The starting design was a nanobody of 112 residues, and its target was the molecular chaperone DnaJ from an unclassified Thalassotalea, or possibly one domain of it.

The target sequence: MKKLIPIPLLFSCVIPICFANNSIGFDSVADALSSLKEKQGTSFRTYSGWTVVNYTEDNYFVLWSFTPKSHAAHPSAIKRVLIENGNRFFINSSTLCQAEQQACEQLKTQIRNSNNDIYKVMDGDLSG

The starting nanobody: EVQLVESGGGLVQAGGSLRLSCVASGIHNFDFNMAWYRQPPGNERDWVATISYRRFRYADSVKGRFTVSRDNAKNTLYLQMNSLEPEDTATYYCWDILTYIWGQGTLVTVSS

Predicted complex (target, then binder):
């Protein structure tokens, strides 16, 4: 019975470990940014040290934000998918934060607040 | 470096028309999540219009008179202002909704 060395685990780390983070689809912030630099049809902007990348895919608007080195939660990547459904507008956001837990929690709050601001401007209740 | 530059402002008589431009530089594949705001002299900044991916929205005070459009090849957002009134006198700003980048503004003065 020594068939196979028990390490089917050879496969071991493939799916569960090599599985991209379900929140942004990449294992690291660096991999996400690298992949986006090679993607055609993207718009890159730098603002206050943040790298912002946007594009359209399958009728969805996708916005990426990457922290600057000066940010307490650096490195982090935020992916927002903006979805229009009838007259309603939704943001599906995902985050990969590779910093300490407390900084990551503060970043999560910052993202929620900025998503609320985006909702105000895009949802059509913009009287001011 | 990303910059938004408005232009096309000036002095115009009531009933006239003006077209403002907002040129985005430092961006590849300009995507339109932009807004126009205006600040009347001595007052707060007011929302005018929004262009998002698939929506155009206007403040009630300008609806039917102002039209937002875009030219992707030129990375330019336009605000066509018709039937101008003295109350439309303001500095007009374009704003990138998703990055919070503002332009420098262009002054529109509508005389009686």
């Amino acid at each position: 019975m020594k068939k196979l060395i028990p390490i089917p685990l050879l496969f071991s780390c493939v799916i569960p470990i090599c599985f991209a983070n379900n929140s942004i689809g990449f294992d690291s912030v660096a991999d996400a940014l690298s992949s986006l630099k090679e993607k055609q049809g993207t718009s890159f902007r730098t603002y206050s040290g943040w790298t912002v990348v946007n594009y359209t895919e399958d009728n969805y608007f996708v916005l990426w934000s990457f922290t600057p080195k000066s940010h307490a939660a650096h490195p982090s990547a935020i992916k927002r998918v903006l979805i229009e459904n009838g007259n309603r507008f939704f943001i599906n956001s995902s985050t990969l934060c590779q910093a300490e837990q407390q900084a990551c929690e503060q970043l999560k709050t910052q993202i929620r607040n900025s998503n609320n601001d985006i909702y105000k401007v895009m949802d059509g209740d913009l009287s001011g | 470096e990303v910059q938004l530059v408005e232009s096309g402002g000036g002095l115009v008589q009531a009933g006239g028309s003006l077209r403002l431009s907002c040129v985005a530089s430092g961006i590849h594949n300009f995507d339109f999540n932009m807004a126009w705001y205006r600040q009347p002299p001595g007052n707060e900044r007011d929302w005018v219009a929004t262009i998002s991916y698939r929506r155009f929205r206007y403040a009630d005070s300008v609806k039917g008179r102002f039209t937002v459009s875009r030219d992707n090849a030129k990375n330019t957002l336009y605000l066509q202002m018709n039937s101008l009134e003295p109350e439309d006198t303001a500095t007009y700003y374009c704003w990138d909704i998703l990055t919070y980048i503002w332009g420098q503004g262009t002054l529109v003065t509508v005389s009686s």

At the outset, the nanobody could not be placed on the target with any confidence. Every structure and every effect on binding here came from computation, so take them as informed guesses rather than measurements. Residues are numbered sequentially along each chain, with no antibody numbering scheme, and all replacements were in the binder.

## Variant 1: CDR1 and CDR2

We began with I to E at position 27 and N to L at position 29, in CDR1, and S to L at position 52, in CDR2. None of the old residues had known contacts. The binder was predicted to bind about as readily as before, so the starting design remained the incumbent. E27 and L29 grazed the target's R45 and Y47, while L52 lay against its L82, F89 and M122. That hydrophobic patch suits leucine, but reaching it brought no clear benefit.

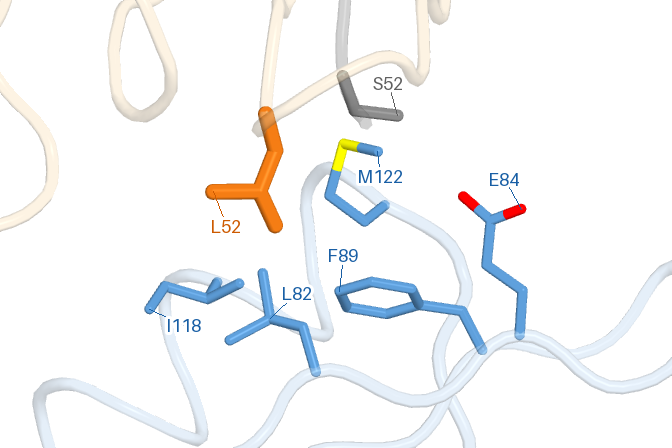
S to L at position 52 near the target's L82, F89 and M122, with the old side chain gray, the new one orange and target residues blue. Only one of the repeated predictions is pictured each time, with dashes for its possible hydrogen bonds; the description keeps to bonds found in a majority of the models.

## Variant 2: two aromatic rings

Next came T to F at position 50, in CDR2, and L to W at position 98, in CDR3, neither with an established partner. With these, the binder was expected to hold the target less firmly. It still had no dependable placement, so contacts could not explain the decline.

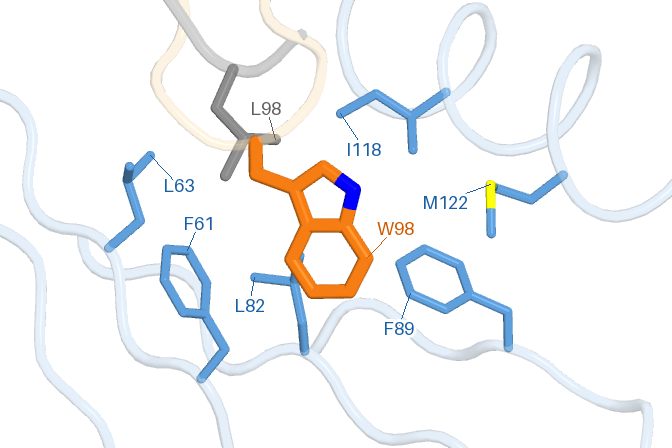
L to W at position 98, with the target's F61, L63 and L82.

## Variant 3: a more positive charge

This variant combined S to R at position 52 with D to N at position 96, in CDR3, again with no contacts to go on. Set against the incumbent, its predicted binding was inferior. The added positive charge produced no settled complex, and the cause stayed unclear.

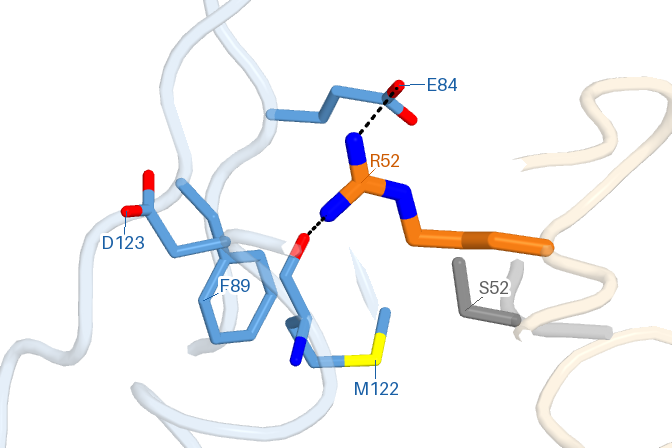
S to R at position 52, with the target's E84, F89 and D123.

## Variant 4: trimming CDR3

D to G at position 96 removed a side chain, and Y to F at position 100 removed a hydroxyl, both without known partners. The modelled binder bound much as before. Its position remained uncertain, and the incumbent stayed.

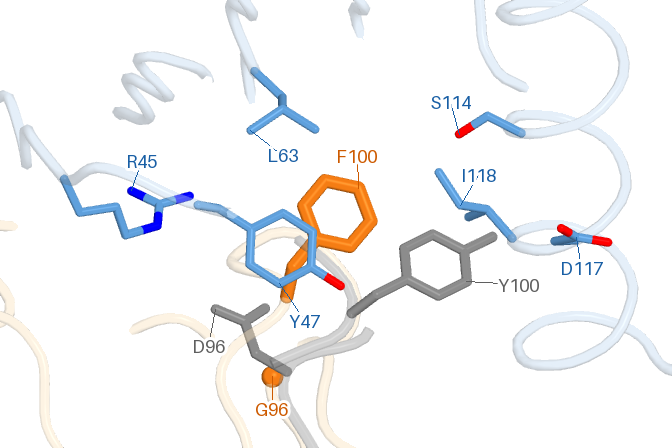
Y to F at position 100 and D to G at position 96, with the target's R45, Y47 and D117.

## Variant 5: all three loops

Three charged residues with no assigned contacts were exchanged: D to L at position 31, R to Y at position 55 and D to Y at position 96. The binder was predicted to grip less firmly. No credible arrangement emerged to show why.

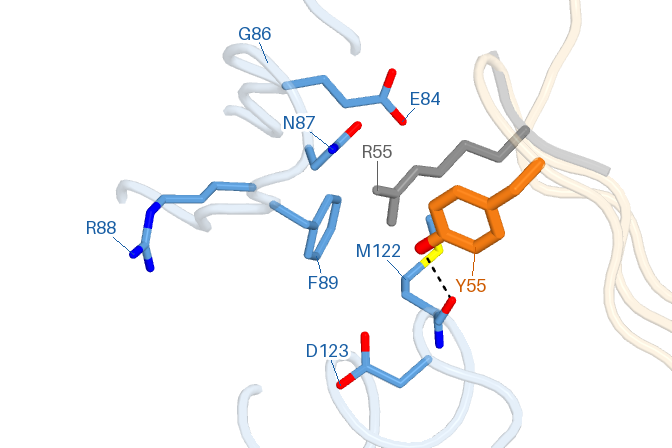
R to Y at position 55, with the target's E84, N87 and M122.

## Variant 6: position 33 and two arginines

Here we had N to Y at position 33, in CDR1, with R to Q at position 54 and R to I at position 55, in CDR2. The old residues' partners were unknown. Predicted binding was far superior, and this became the incumbent.

The complex was now well defined. Y33 rested on the target's F61, L82, F89 and M122, and both touched and hydrogen-bonded to its E84. Q54 and I55 made backbone hydrogen bonds to E84, and I55 also leaned on E84 and M122. Tyrosine plausibly suited this spot by offering a ring to the hydrophobic patch and a hydroxyl to the acid beside it, though the three replacements shared the credit.

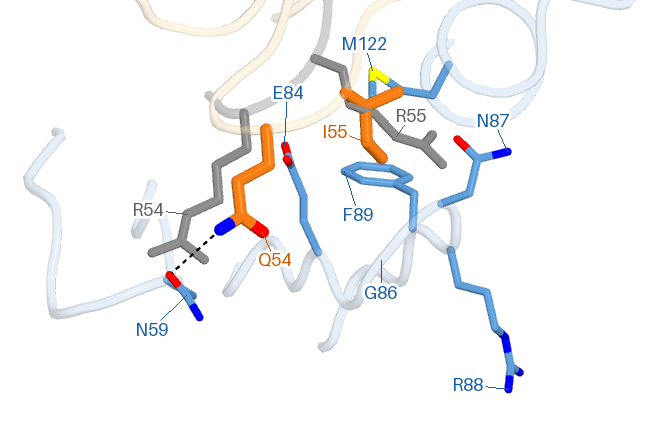
R to I at position 55 and R to Q at position 54, with the target's E84, N87 and M122.

## Variant 7: neighbours in CDR1

F to V at position 32 came with Y to N at position 33. F32 had touched the target's T56 and F61, and Y33 had spanned the hydrophobic patch and E84. The binder was now expected to bind less readily, so the incumbent stood. V32 had no lasting contact, and N33 kept only F61. The binder's S52 and Y53 also lost their bonds to E84. New backbone bonds around the target's S43 to T46 apparently could not make up for losing both rings.

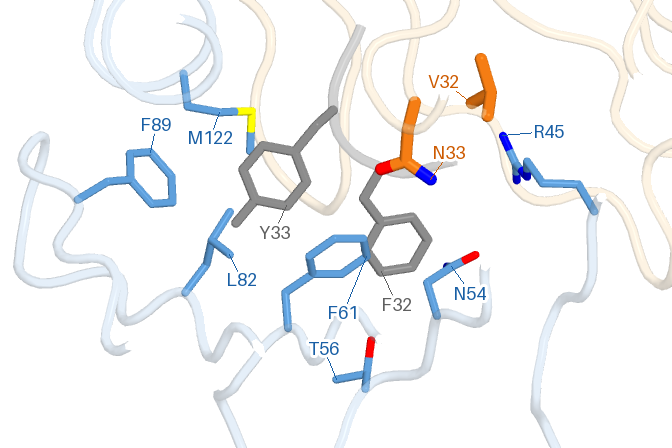
Y to N at position 33 and F to V at position 32, with the target's F61, L82 and F89.

## Variant 8: acids in CDR2

The replacements were I to E at position 55, R to D at position 57 and T to V at position 99. I55 had met the target's E84 and M122, and T99 its Y47. R57 had bonded to the backbone of N87 and M122 and touched D123. The predicted hold was far weaker, and the variant was dropped. The binder no longer had a reliable placement, possibly because the new acids were repelled by E84 and D123.

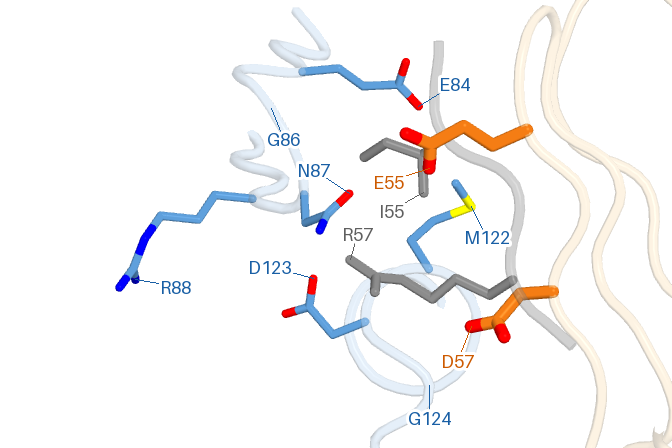
I to E at position 55 and R to D at position 57, with the target's E84 and D123.

## Variant 9: tryptophans in CDR3

Q to N at position 54 accompanied I to W at position 97 and T to W at position 99. The old residues had contacted, respectively, the target's E84, its helical I118 and V121, and its Y47. Computed binding was inferior to the incumbent's. The binder's N54 kept the bond to E84, while W97 met V121 and M122, and W99 met S43 and R45. The whole binder shifted, and its D31 lost a salt bridge to R45, suggesting that the rings were too bulky together.

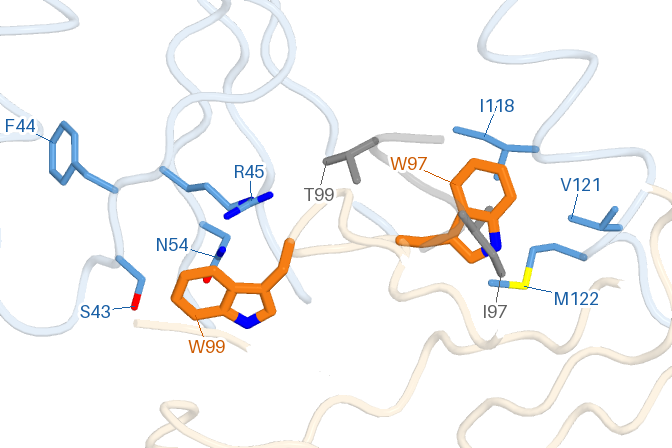
I to W at position 97 and T to W at position 99, with the target's R45, V121 and M122.

## Variant 10: aliphatic chains in CDR3

Then came I to M at position 97 and T to I at position 99, where the old residues had touched the target's I118 and V121, and Y47, respectively. The binder was predicted to bind more readily and became the incumbent. M97 kept both helix contacts and added M122, while I99 stayed on Y47. The binder's framework residues Y37 and W47 reached V121, although W47 left L126 and L98 left I118. Flexible methionine may have fitted the helix more closely, but neither replacement was tested alone.

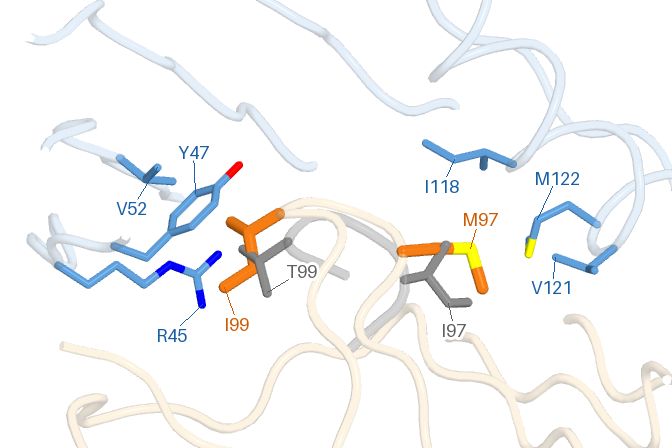
I to M at position 97 and T to I at position 99, with the target's Y47, I118, V121 and M122.

## Variant 11: three polar residues

This one had Q to N at position 54, R to L at position 57 and Y to M at position 100. Q54 had bonded to the target's E84, and Y100 to D117. R57 had bonded to the backbone of V121 and lain along M122 and D123. The modelled grip was far looser, and the incumbent stayed. No trustworthy complex remained. Losing arginine was a likely cause, since leucine's side chain cannot donate hydrogen bonds.

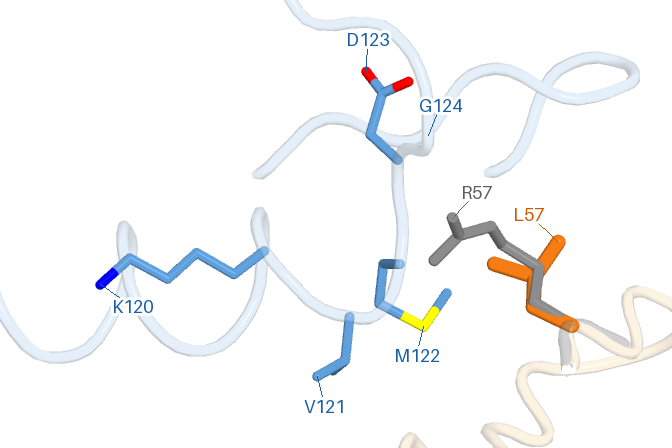
R to L at position 57, laid onto the earlier design's pose, with the target's V121, M122 and D123.

## Variant 12: a longer acid and a ring

D to E at position 31 altered the salt-bridge partner of the target's R45, and I to Y at position 99 altered a contact with its Y47. Predicted binding was about level with that of the incumbent, which was kept. E31 merely brushed the target's N54 and F61, and Y99 settled on its V52. The salt bridge therefore looked dispensable.

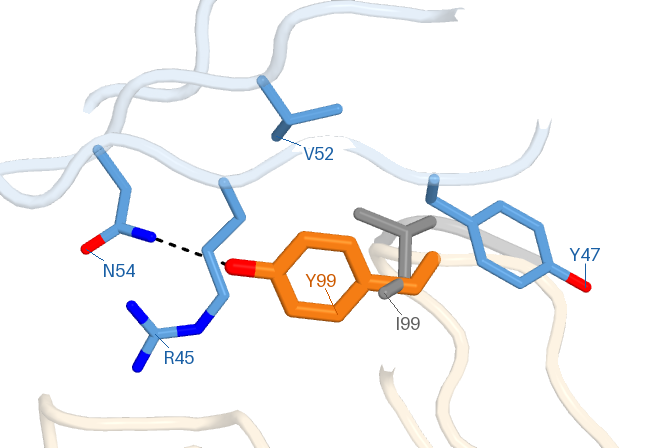
I to Y at position 99, with the target's Y47 and V52.

## Variant 13: amide and methionine

D to N at position 31 was paired with Y to M at position 100, where the old residues had bonded to the target's R45 and D117. The binder was expected to bind much as before, leaving the incumbent in place. N31 skimmed F61, and M100 touched D117 without a hydrogen bond. Neither old bond seemed essential, which strengthened the suspicion about position 57 in variant 11.

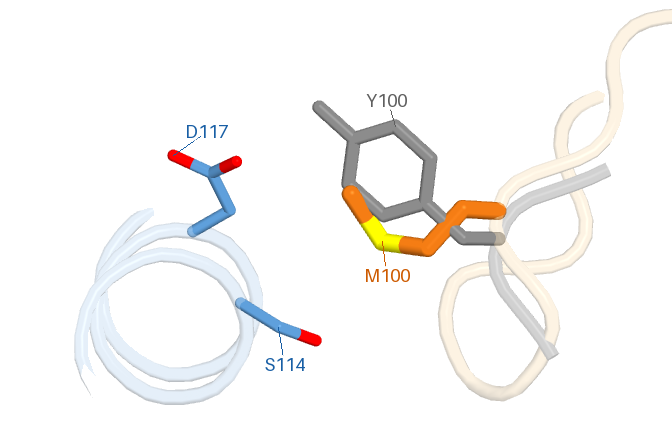
Y to M at position 100, with the target's S114 and D117.

## Variant 14: two tyrosines and a leucine

We then had Y to F at position 33, L to E at position 98 and Y to S at position 100. Y33 had covered the hydrophobic patch and bonded to the target's E84, L98 had touched F61 and L63, and Y100 had bonded to D117. The predicted hold was far less firm, and the variant was set aside.

F33 kept the packing but lost the hydrogen bond, and S100 had no persistent partner. E98 gained a salt bridge to the target's R45 and a hydrogen bond to its N54, yet still lay against F61 and L63. The missing hydroxyl at 33, or a charge against hydrophobic residues, may have outweighed those gains.

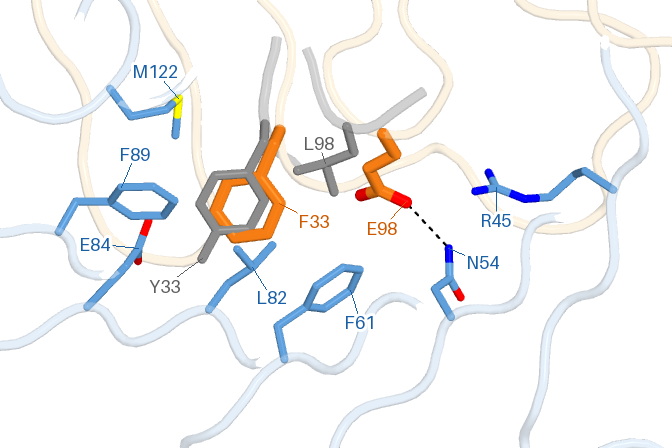
Y to F at position 33 and L to E at position 98, with the target's R45, F61 and E84.

## Variant 15: CDR2 and position 99

Y to Q at position 53 joined R to W at position 57 and I to Q at position 99. Y53 had contacted the target's F61 and E84, R57 its V121 to D123, and I99 its Y47. Computed binding was far inferior to the incumbent's. The placement became unreliable, as in each variant that replaced R57, although other changes always came along.

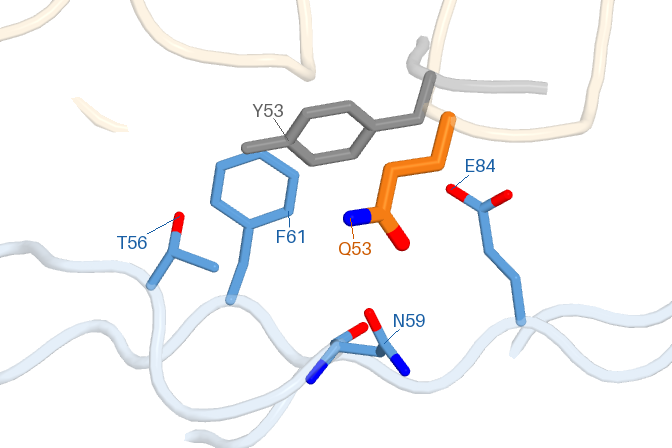
Y to Q at position 53, with the target's F61 and E84.

## Variant 16: two asparagines

D to N at position 31 returned, with Y to N at position 100, again replacing the partners of the target's R45 and D117. The binder was now predicted to bind more readily and became the incumbent. N31 only grazed F61, but N100 made a backbone hydrogen bond to the target's Y47, and L98 gained one to R80. Variant 13 differed only in having methionine at 100, so asparagine there appeared decisive, perhaps by letting CDR3 settle differently.

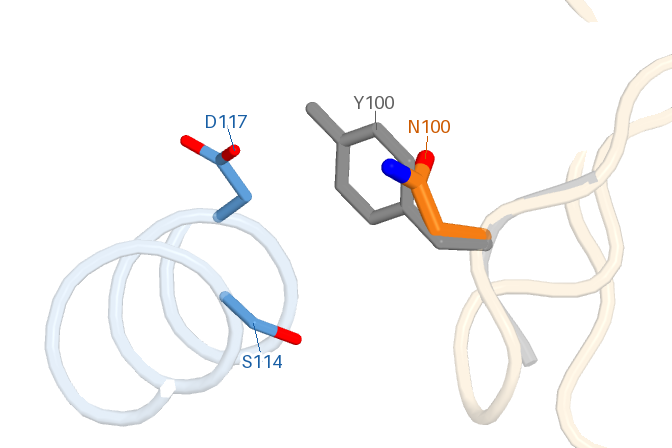
Y to N at position 100, with the target's S114 and D117.

## Variant 17: glycine and lysine in CDR1

N to G at position 29 came with F to K at position 32. N29 had brushed the target's R45 and N54, while F32 by then had no stable contact. The modelled binder held about as firmly, and the incumbent stayed. G29 had no steady partner, K32 touched F61, and the binder's I101 left the target's Y47. Both edited positions seemed peripheral.

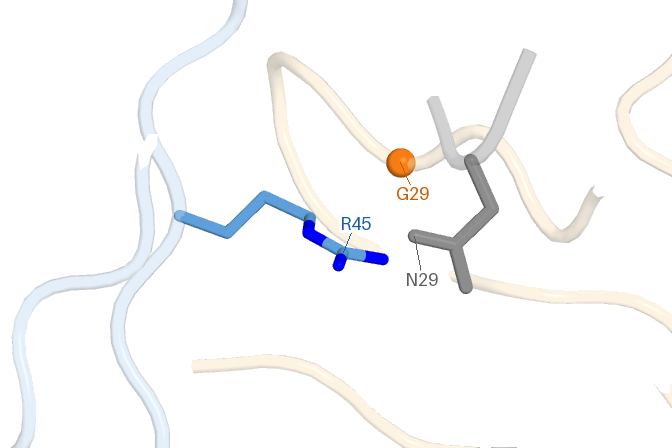
N to G at position 29, with the old binder laid onto the new pose and the target's R45 drawn.

## What the predictions favored

The best design overall was variant 16, carrying N31, Y33, Q54, I55, M97, I99 and N100. It had a confidently modelled interface and far better predicted binding than the start.

Its sequence: EVQLVESGGGLVQAGGSLRLSCVASGIHNFNFYMAWYRQPPGNERDWVATISYQIFRYADSVKGRFTVSRDNAKNTLYLQMNSLEPEDTATYYCWDMLINIWGQGTLVTVSS

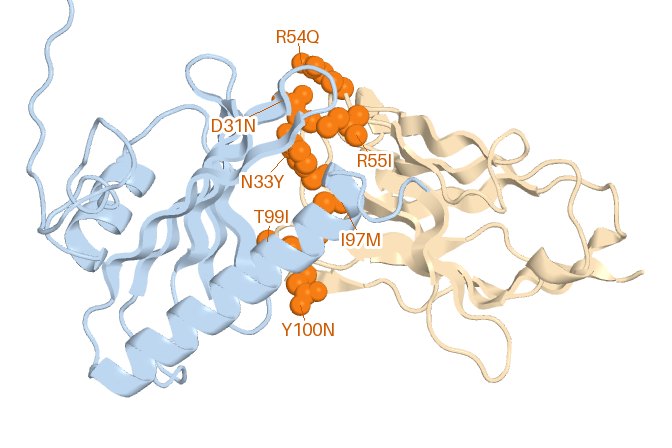
The whole final complex, with the target pale blue, the binder pale orange and side chains that differ from the start as orange spheres.

The predictions favored tyrosine at binder position 33, with its ring on the target's F61, L82, F89 and M122 and its hydroxyl available to E84. Around that acid, they favored hydrogen bonds from S52 and the backbone of 53 to 55, with hydrophobic isoleucine at 55. Arginine at 57 supplied bonds to the target's backbone at N87 and M122.

In CDR3, they favored methionine at 97 against the target's I118, V121 and M122, supported by the binder's Y37, W47 and W95 on V121. Leucine suited 98, facing F61, L63 and L82, and asparagine suited 100, near the target's Y47. Position 99 accepted isoleucine or tyrosine, and 29, 31 and 32 tolerated change.

With the caution that replacements came in groups, the predictions argued against acids at 55, 57 or 98, paired tryptophans at 97 and 99, and giving up either Y33 or R57.